Our target is a bacterial protein containing a CENP-V/GFA domain, and the sequence here may be just one domain of it.

Target sequence: MGECAVDREECTMQKYHGECHCGALGIIYRTDIDPMYWRLRHDGCSFCRRHGVVGTSDPAGKLSVNIEDPSKVRYYRFAHRTADFLICGECGVFVAAITDTAQGKRAVINARVLDGVSVDWASVADVHFDDESPPQRADRRSLHWTPVVVT

Starting minibinder, 93 residues: GYEELAKLVKEFDKNPTEENFEKVEKAGEKVVKKIKNTDLKSPSAVDKYYDAAFAIVSSKELGKLEGEKAAKLLKRQRKLRNRVLKALKDAGY

Backbone model:
Amino acid sequence: MGECAVDREECTMQKYHGECHCGALGIIYRTDIDPMYWRLRHDGCSFCRRHGVVGTSDPAGKLSVNIEDPSKVRYYRFAHRTADFLICGECGVFVAAITDTAQGKRAVINARVLDGVSVDWASVADVHFDDESPPQRADRRSLHWTPVVVT
Amino acid sequence: GYEELAKLVKEFDKNPTEENFEKVEKAGEKVVKKIKNTDLKSPSAVDKYYDAAFAIVSSKELGKLEGEKAAKLLKRQRKLRNRVLKALKDAGY
């Protein structure tokens, strides 16, 4: 009866399901932003370029990670080693990057793994964080990345 | 532009009154008009407009308000953010 009184709108956010190619590593992305208006970006970092990642996030949304077989999940870190890149160890598909922030874990997702979503792929913009200091990077992720719940 | 919106969002977060949110709404409408009527000129300026848009929705401070009032304000925050995001996308950003 007195369950979601303050945040009932979060209970009605749309759910978008995605997974790696083999199904061992999945996500549920919750947002009330129409997919046609999602901010979609190619990060110019060496990993994202090679994987063709299109990143998106919603700081007012929620991300759940579903792991069918934990032995098939790899956590990759590189460069400054400030985020875990979740990659299926069986099929090689990258689904999300996760970092720790003062407000808990936050993530950017690979929008290409989402099923049945009408996204404006023509709107993808290139971004470069070349001059970002470690504090600036942490602040940006805290401001923009999606809260992670239940992993 | 985005600076005024960001400032007023911070002021609303500190004191979440109807009056303070009306200031956010007015600043958001000015931002929408600016996006529609001008070329933002640089990727860094576009980033600032996106930063300001996403900052509009502040569920932390609204969680301290009572039930229906908090839900109503959150709905208005989400609506305003979505209008700014739509304007950015429609302008090709």

The site is built largely from target loops, including D32–R39 and S57–A60, along with strand residue R41 and the helical stretch S142–H144. The binder faces it mainly with helices 3 and 5. Every structure and binding effect we discuss comes from computation, with nothing measured. Each mutant is compared with the template, meaning the best design so far, and mutations always refer to the binder.

## Mutant 1: S59V+R78Y+N82I

Binder S59, in a loop, has no lasting target contact. On helix 5, R78 forms a salt bridge with target D32, and N82 grazes D32 and I33. With S59V+R78Y+N82I, the binder's predicted hold loosens greatly. No reliable pose emerges. Removing polar partners near D32 may be responsible, but we cannot separate the three mutations.

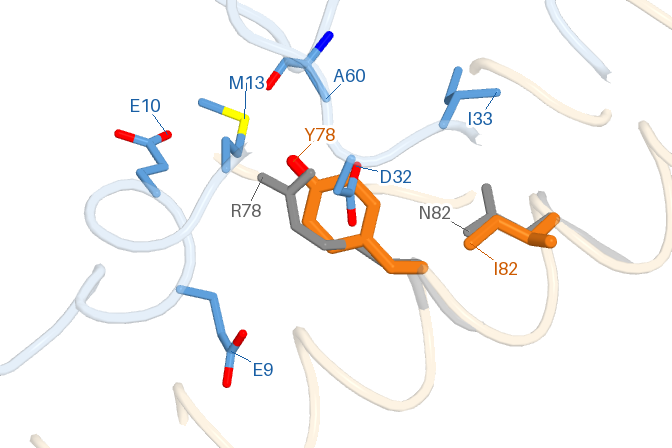
R78Y+N82I laid onto the template's pose near target D32 and I33, with old side chains gray, new ones orange and target residues blue. These views use one predicted model apiece and draw its polar contacts as dashes; the text goes by what most predictions agree on, which may be fewer bonds.

## Mutant 2: K89G

Binder K89, on helix 5, lies against target Y37 and hydrogen-bonds to S123 and the W38 backbone. The binder bearing K89G is predicted to stick far worse than the template. It cannot be placed with confidence. Glycine has no side chain to make those contacts, and may also destabilize the helix.

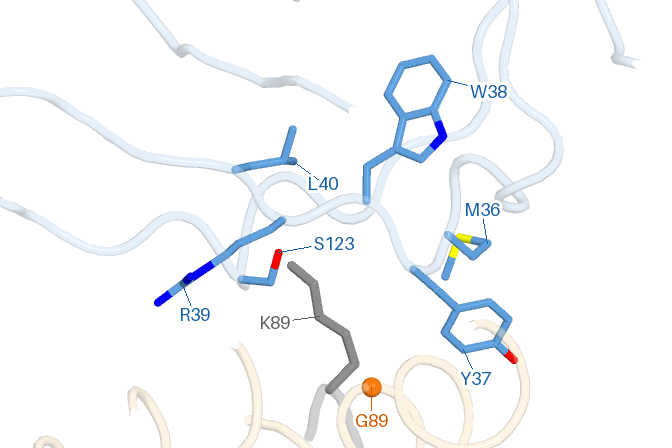
K89G beside target Y37, W38 and S123.

## Mutant 3: D47E

On helix 3, binder D47 forms salt bridges with target R39 and R41. Where D47E is made, the modelled affinity climbs. Glutamate keeps those bridges while the pose shifts: binder F54 gains target L143, R78 reaches A60, and the Y93 backbone hydrogen-bonds to R39. The extra methylene probably lets the binder settle without giving up the charge pairing. D47E enters the template.

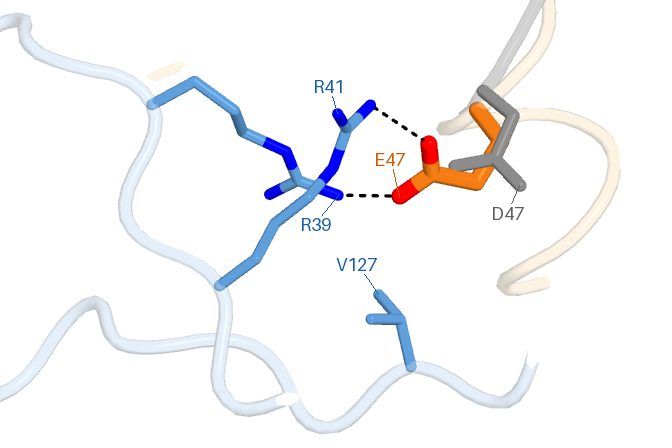
D47E with target R39 and R41.

## Mutant 4: F54L

Binder F54, also on helix 3, nestles among target R39, P59, L143 and H144. The computed outcome of F54L for engagement of the target is a large loss. Leucine retains only P59, the pose moves, and binder R81 loses its salt bridge to target D58. Apparently the breadth of the aromatic ring matters here, beyond hydrophobicity alone.

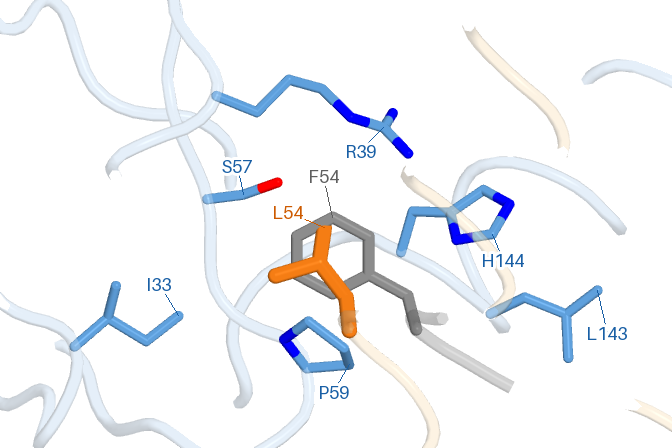
F54L among target R39, P59, L143 and H144.

## Mutant 5: N82V

In the current template, binder N82 hydrogen-bonds to the backbone of target D32. Versus the template, the N82V variant is predicted to be much the weaker binder. We get no trustworthy pose. Valine's side chain cannot hydrogen-bond and suits helices poorly, and either could contribute.

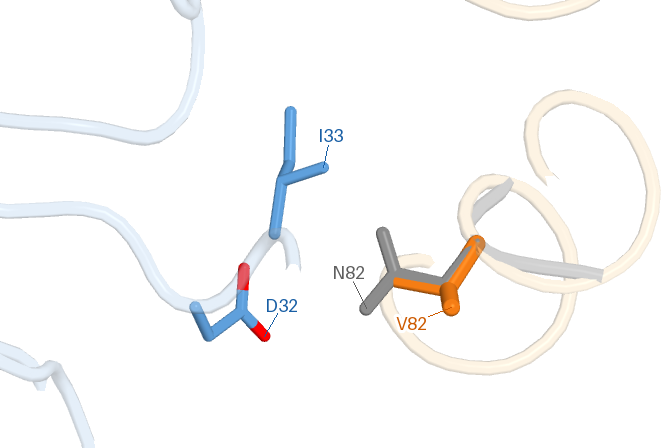
N82V laid onto the template's pose beside target D32 and I33.

## Mutant 6: K60R

Binder K60, on helix 4, rests against target Q103. The expected affinity with K60R trails the template's by a wide margin. Arginine finds no steady partner, while binder F54 loses target L143, R78 loses A60, and N82 loses its bond to D32. The contacts leave it unclear why such a conservative swap reaches so far.

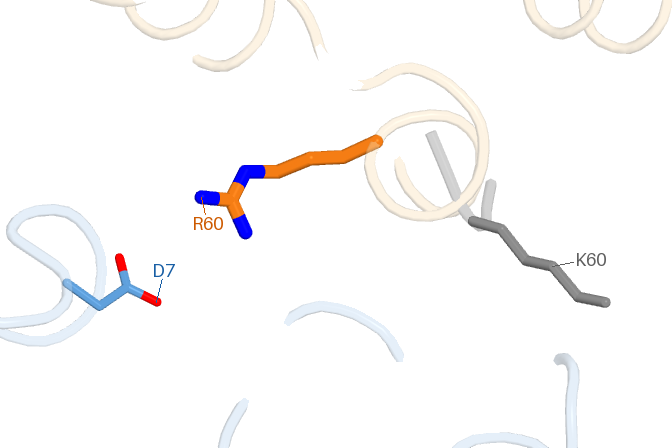
K60R near target D7, with the old binder laid onto the new pose.

## Mutant 7: Y50W

Binder Y50, on helix 3, leans on target R39. With Y50W, the modelled hold on the target loosens. Tryptophan still meets R39, but binder F54, R78 and K89 lose their packing against target L143, A60 and S123, respectively. The bigger ring may disturb how the binder sits.

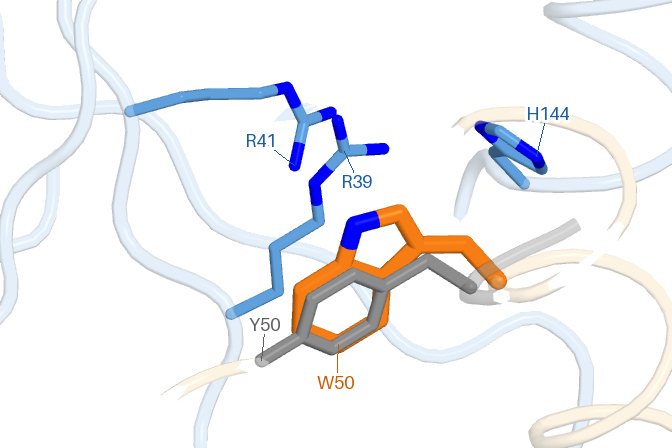
Y50W with target R39, R41 and H144.

## Mutant 8: S58Y

Binder S58, in the loop after helix 3, only brushes target P59, S142 and L143. The binder bearing S58Y is expected to stick far worse than the template. The modelling yields no dependable pose, perhaps because there is too little room for a ring.

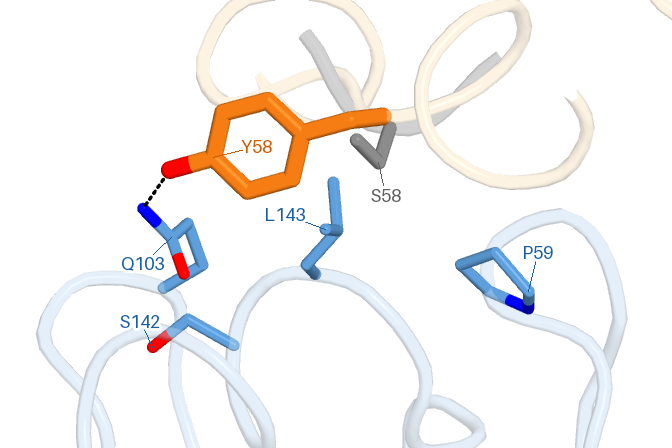
S58Y near target P59, S142 and L143.

## Mutant 9: S58N

We stay with that serine and its light contact with target P59, S142 and L143. Where S58N is made, the predicted affinity climbs. Asparagine hydrogen-bonds to the S142 backbone and packs against L143. Elsewhere, binder R78 gains target M13, though E47 loses its bridge to R41. A compact amide seems to reach further than serine without tyrosine's bulk. We carry S58N forward.

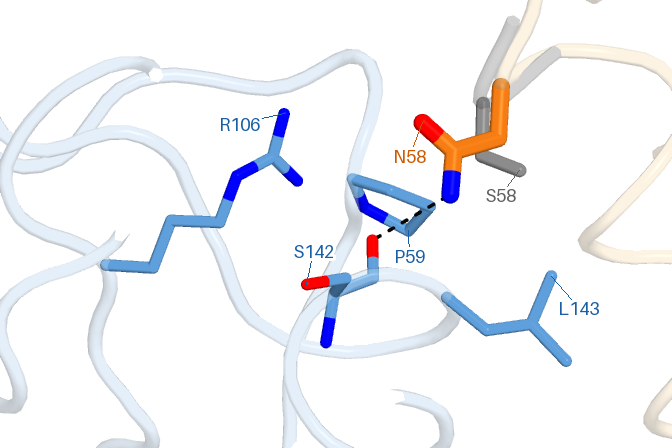
S58N near target P59, S142 and L143.

## Mutant 10: S44E

Binder S44, on helix 3, has no persistent contact with the target. The computed outcome of S44E is a loss of engagement. Glutamate finds no partner either, while binder R78 loses target M13 and N82 loses I33. Nothing local explains the result.

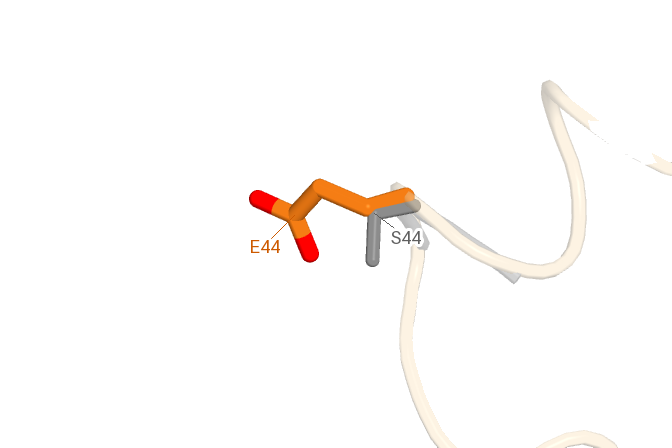
S44E, with no target residue close enough to be drawn.

## Mutant 11: V32I+L74K+K75L

Binder V32, on helix 2, makes no steady target contact. On helix 5, L74 packs against target E9, and K75 skims T12. Versus the template, V32I+L74K+K75L is predicted to be the stronger binder. K74 only grazes E9, binder I32 and L75 have no lasting target contacts, and E47 regains its bridge to target R41. Lysine near an acidic residue may help, but no single mutation can take the credit. All three join the template.

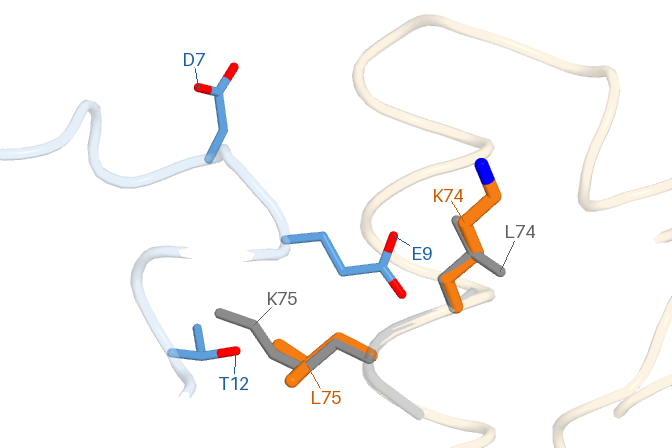
L74K+K75L near target D7, E9 and T12.

## Mutant 12: D51I

Binder D51, on helix 3, packs against target L143 and hydrogen-bonds to H144. The modelled affinity conferred by D51I trails that of the template. Isoleucine touches H144 but gives up the hydrogen bond and the L143 contact, suggesting that nonpolar packing is a poor substitute.

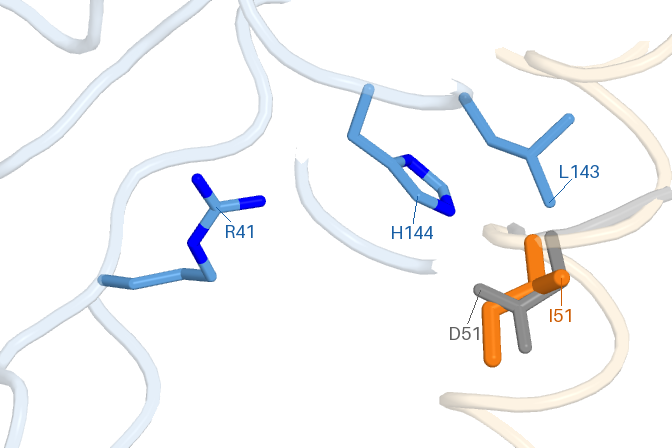
D51I with target R41, L143 and H144.

## Mutant 13: D51L

Again we replace the aspartate that engages target L143 and H144. With D51L, the predicted hold loosens. Leucine likewise just rests on H144. Binder V57 gains target P59, but E47 loses its bridge to R41. Since two differently shaped hydrophobes fall short, the missing polar group is the likely cause.

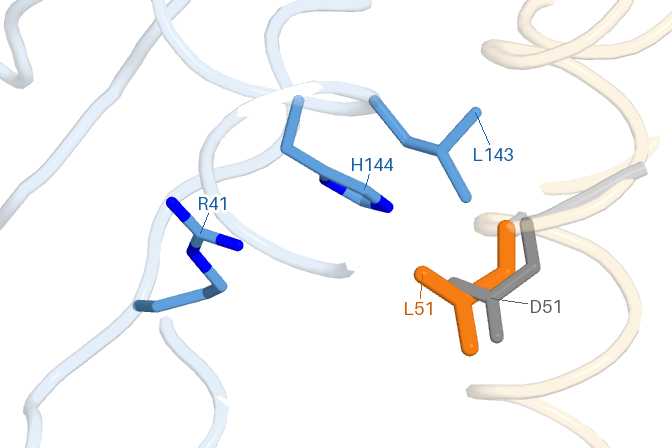
D51L with target R41, L143 and H144.

## Mutant 14: Y50K

We return to binder Y50 and its contact with target R39. The binder bearing Y50K is computed to stick worse than the template. Lysine still lies against R39, but the pose shifts. Binder D51 leaves target L143 and H144 to pair with R39, and F54 also loses H144. New backbone hydrogen bonds apparently do not compensate. Together with Y50W, this suggests that tyrosine's size and neutrality suit the spot beside the arginine.

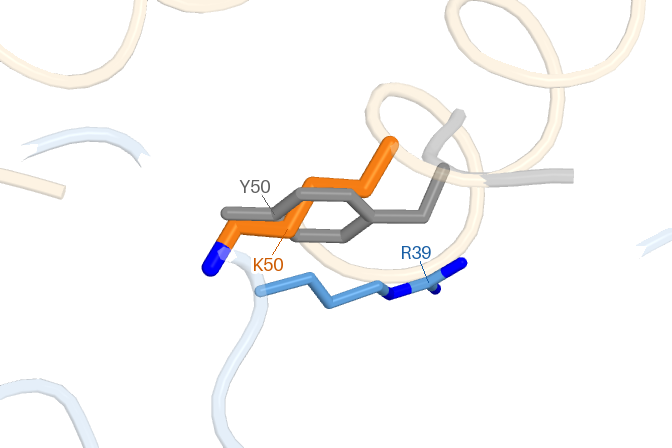
Y50K beside target R39.

## Mutant 15: V46I+D51N+K60R

Binder V46, on helix 3, grazes target R39, D51 engages L143 and H144, and K60 now only brushes Q103. Where V46I+D51N+K60R is made, the expected affinity is roughly preserved, and the template stays as it is. I46 still grazes R39, and R60 has no steady partner. N51 keeps both the packing and the hydrogen bond, suggesting that polarity matters more than charge there. K60R was costly alone in an earlier template, so either its effect depends on context or its companions offset it.

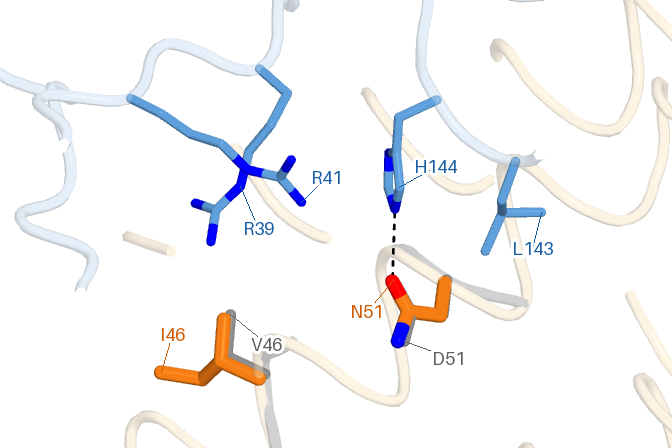
V46I+D51N near target R39, L143 and H144.

## Mutant 16: F54E+N58S+R81I

Binder F54 contacts target I33, R39, P59 and H144, and N58 bonds to the S142 backbone. On helix 5, R81 forms salt bridges with target D32 and D58 and lies against I33. The predicted outcome of F54E+N58S+R81I is a large loss of engagement. In a shifted pose, E54 keeps only P59, S58 skims A60, and I81 keeps only I33. Earlier mutants point to positions 54 and 58. The lost salt bridges probably hurt too, though R81I is never tested alone.

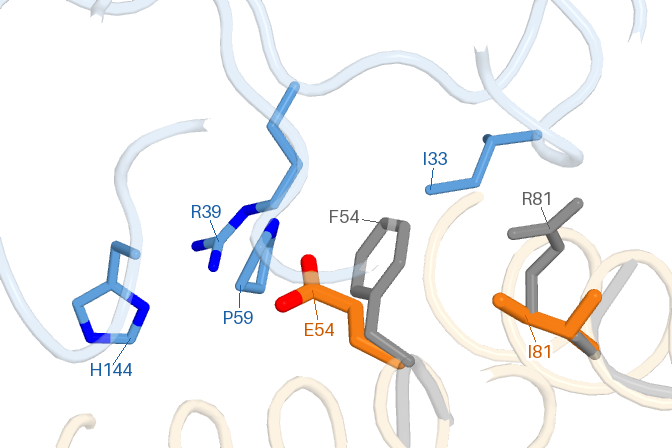
F54E+R81I with target I33, R39, P59 and H144, the old binder laid onto the new pose.

## Mutant 17: A71P+K74M+K86F

On helix 5, binder A71 has no lasting target contact, K74 grazes target E9, and K86 rests on Y37. Versus the template, A71P+K74M+K86F is modelled as a far weaker binder. F86 keeps Y37, while P71 and M74 have no steady partners. Binder L75 gains target E9, but N82 loses I33 and K89 loses S123. Proline may distort the helix, although we cannot isolate its effect.

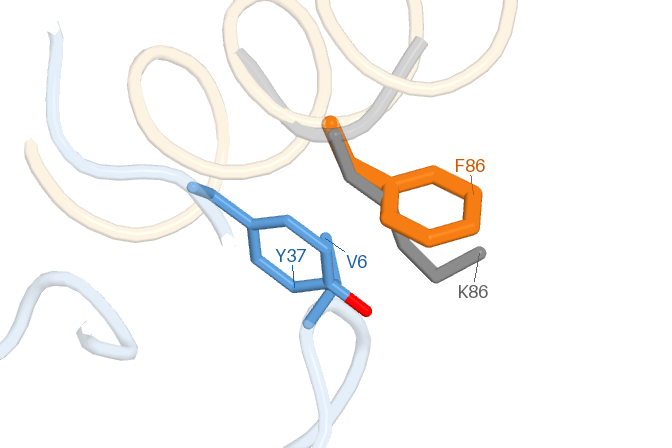
K86F near target V6 and Y37.

## What the target wants

The best design overall is mutant 11, carrying V32I+D47E+S58N+L74K+K75L. It has a confidently modelled interface and is predicted to bind far better than the start.

Final sequence: GYEELAKLVKEFDKNPTEENFEKVEKAGEKVIKKIKNTDLKSPSAVEKYYDAAFAIVNSKELGKLEGEKAAKLKLRQRKLRNRVLKALKDAGY

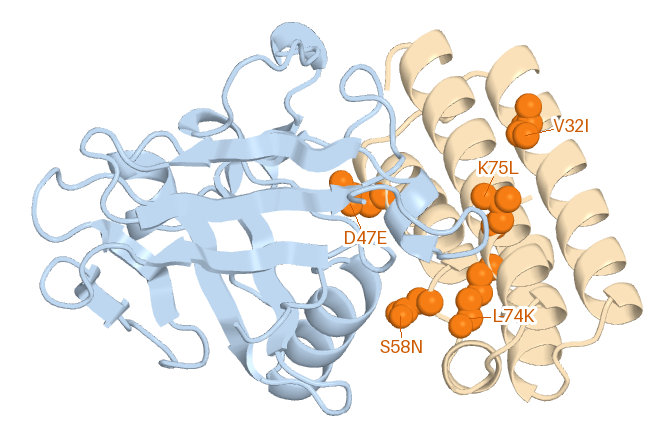
The final complex, with the target pale blue, the binder pale orange and side chains that differ from the start as orange spheres.

Along binder helix 3, the predictions favor glutamate at 47 for target R39 and R41, tyrosine at 50 against R39, and a small hydrogen-bonding side chain at 51 for H144. They favor phenylalanine at 54, spanning target I33, R39, P59 and H144, and asparagine at loop position 58 to reach the S142 backbone.

Along helix 5, they favor asparagine at 82 for target D32, and lysine at 89 for Y37, S123 and the W38 backbone. The model also pairs binder R78 with target E9 and D32, and R81 with D32 and D58, although neither arginine is mutated alone.

The predictions argue against aliphatic side chains at 51 or 82, tryptophan or lysine at 50, a smaller residue at 54, a bulky ring at 58 and glycine at 89. S44E and K60R also warrant caution, since even positions with little target contact can lower the predicted affinity.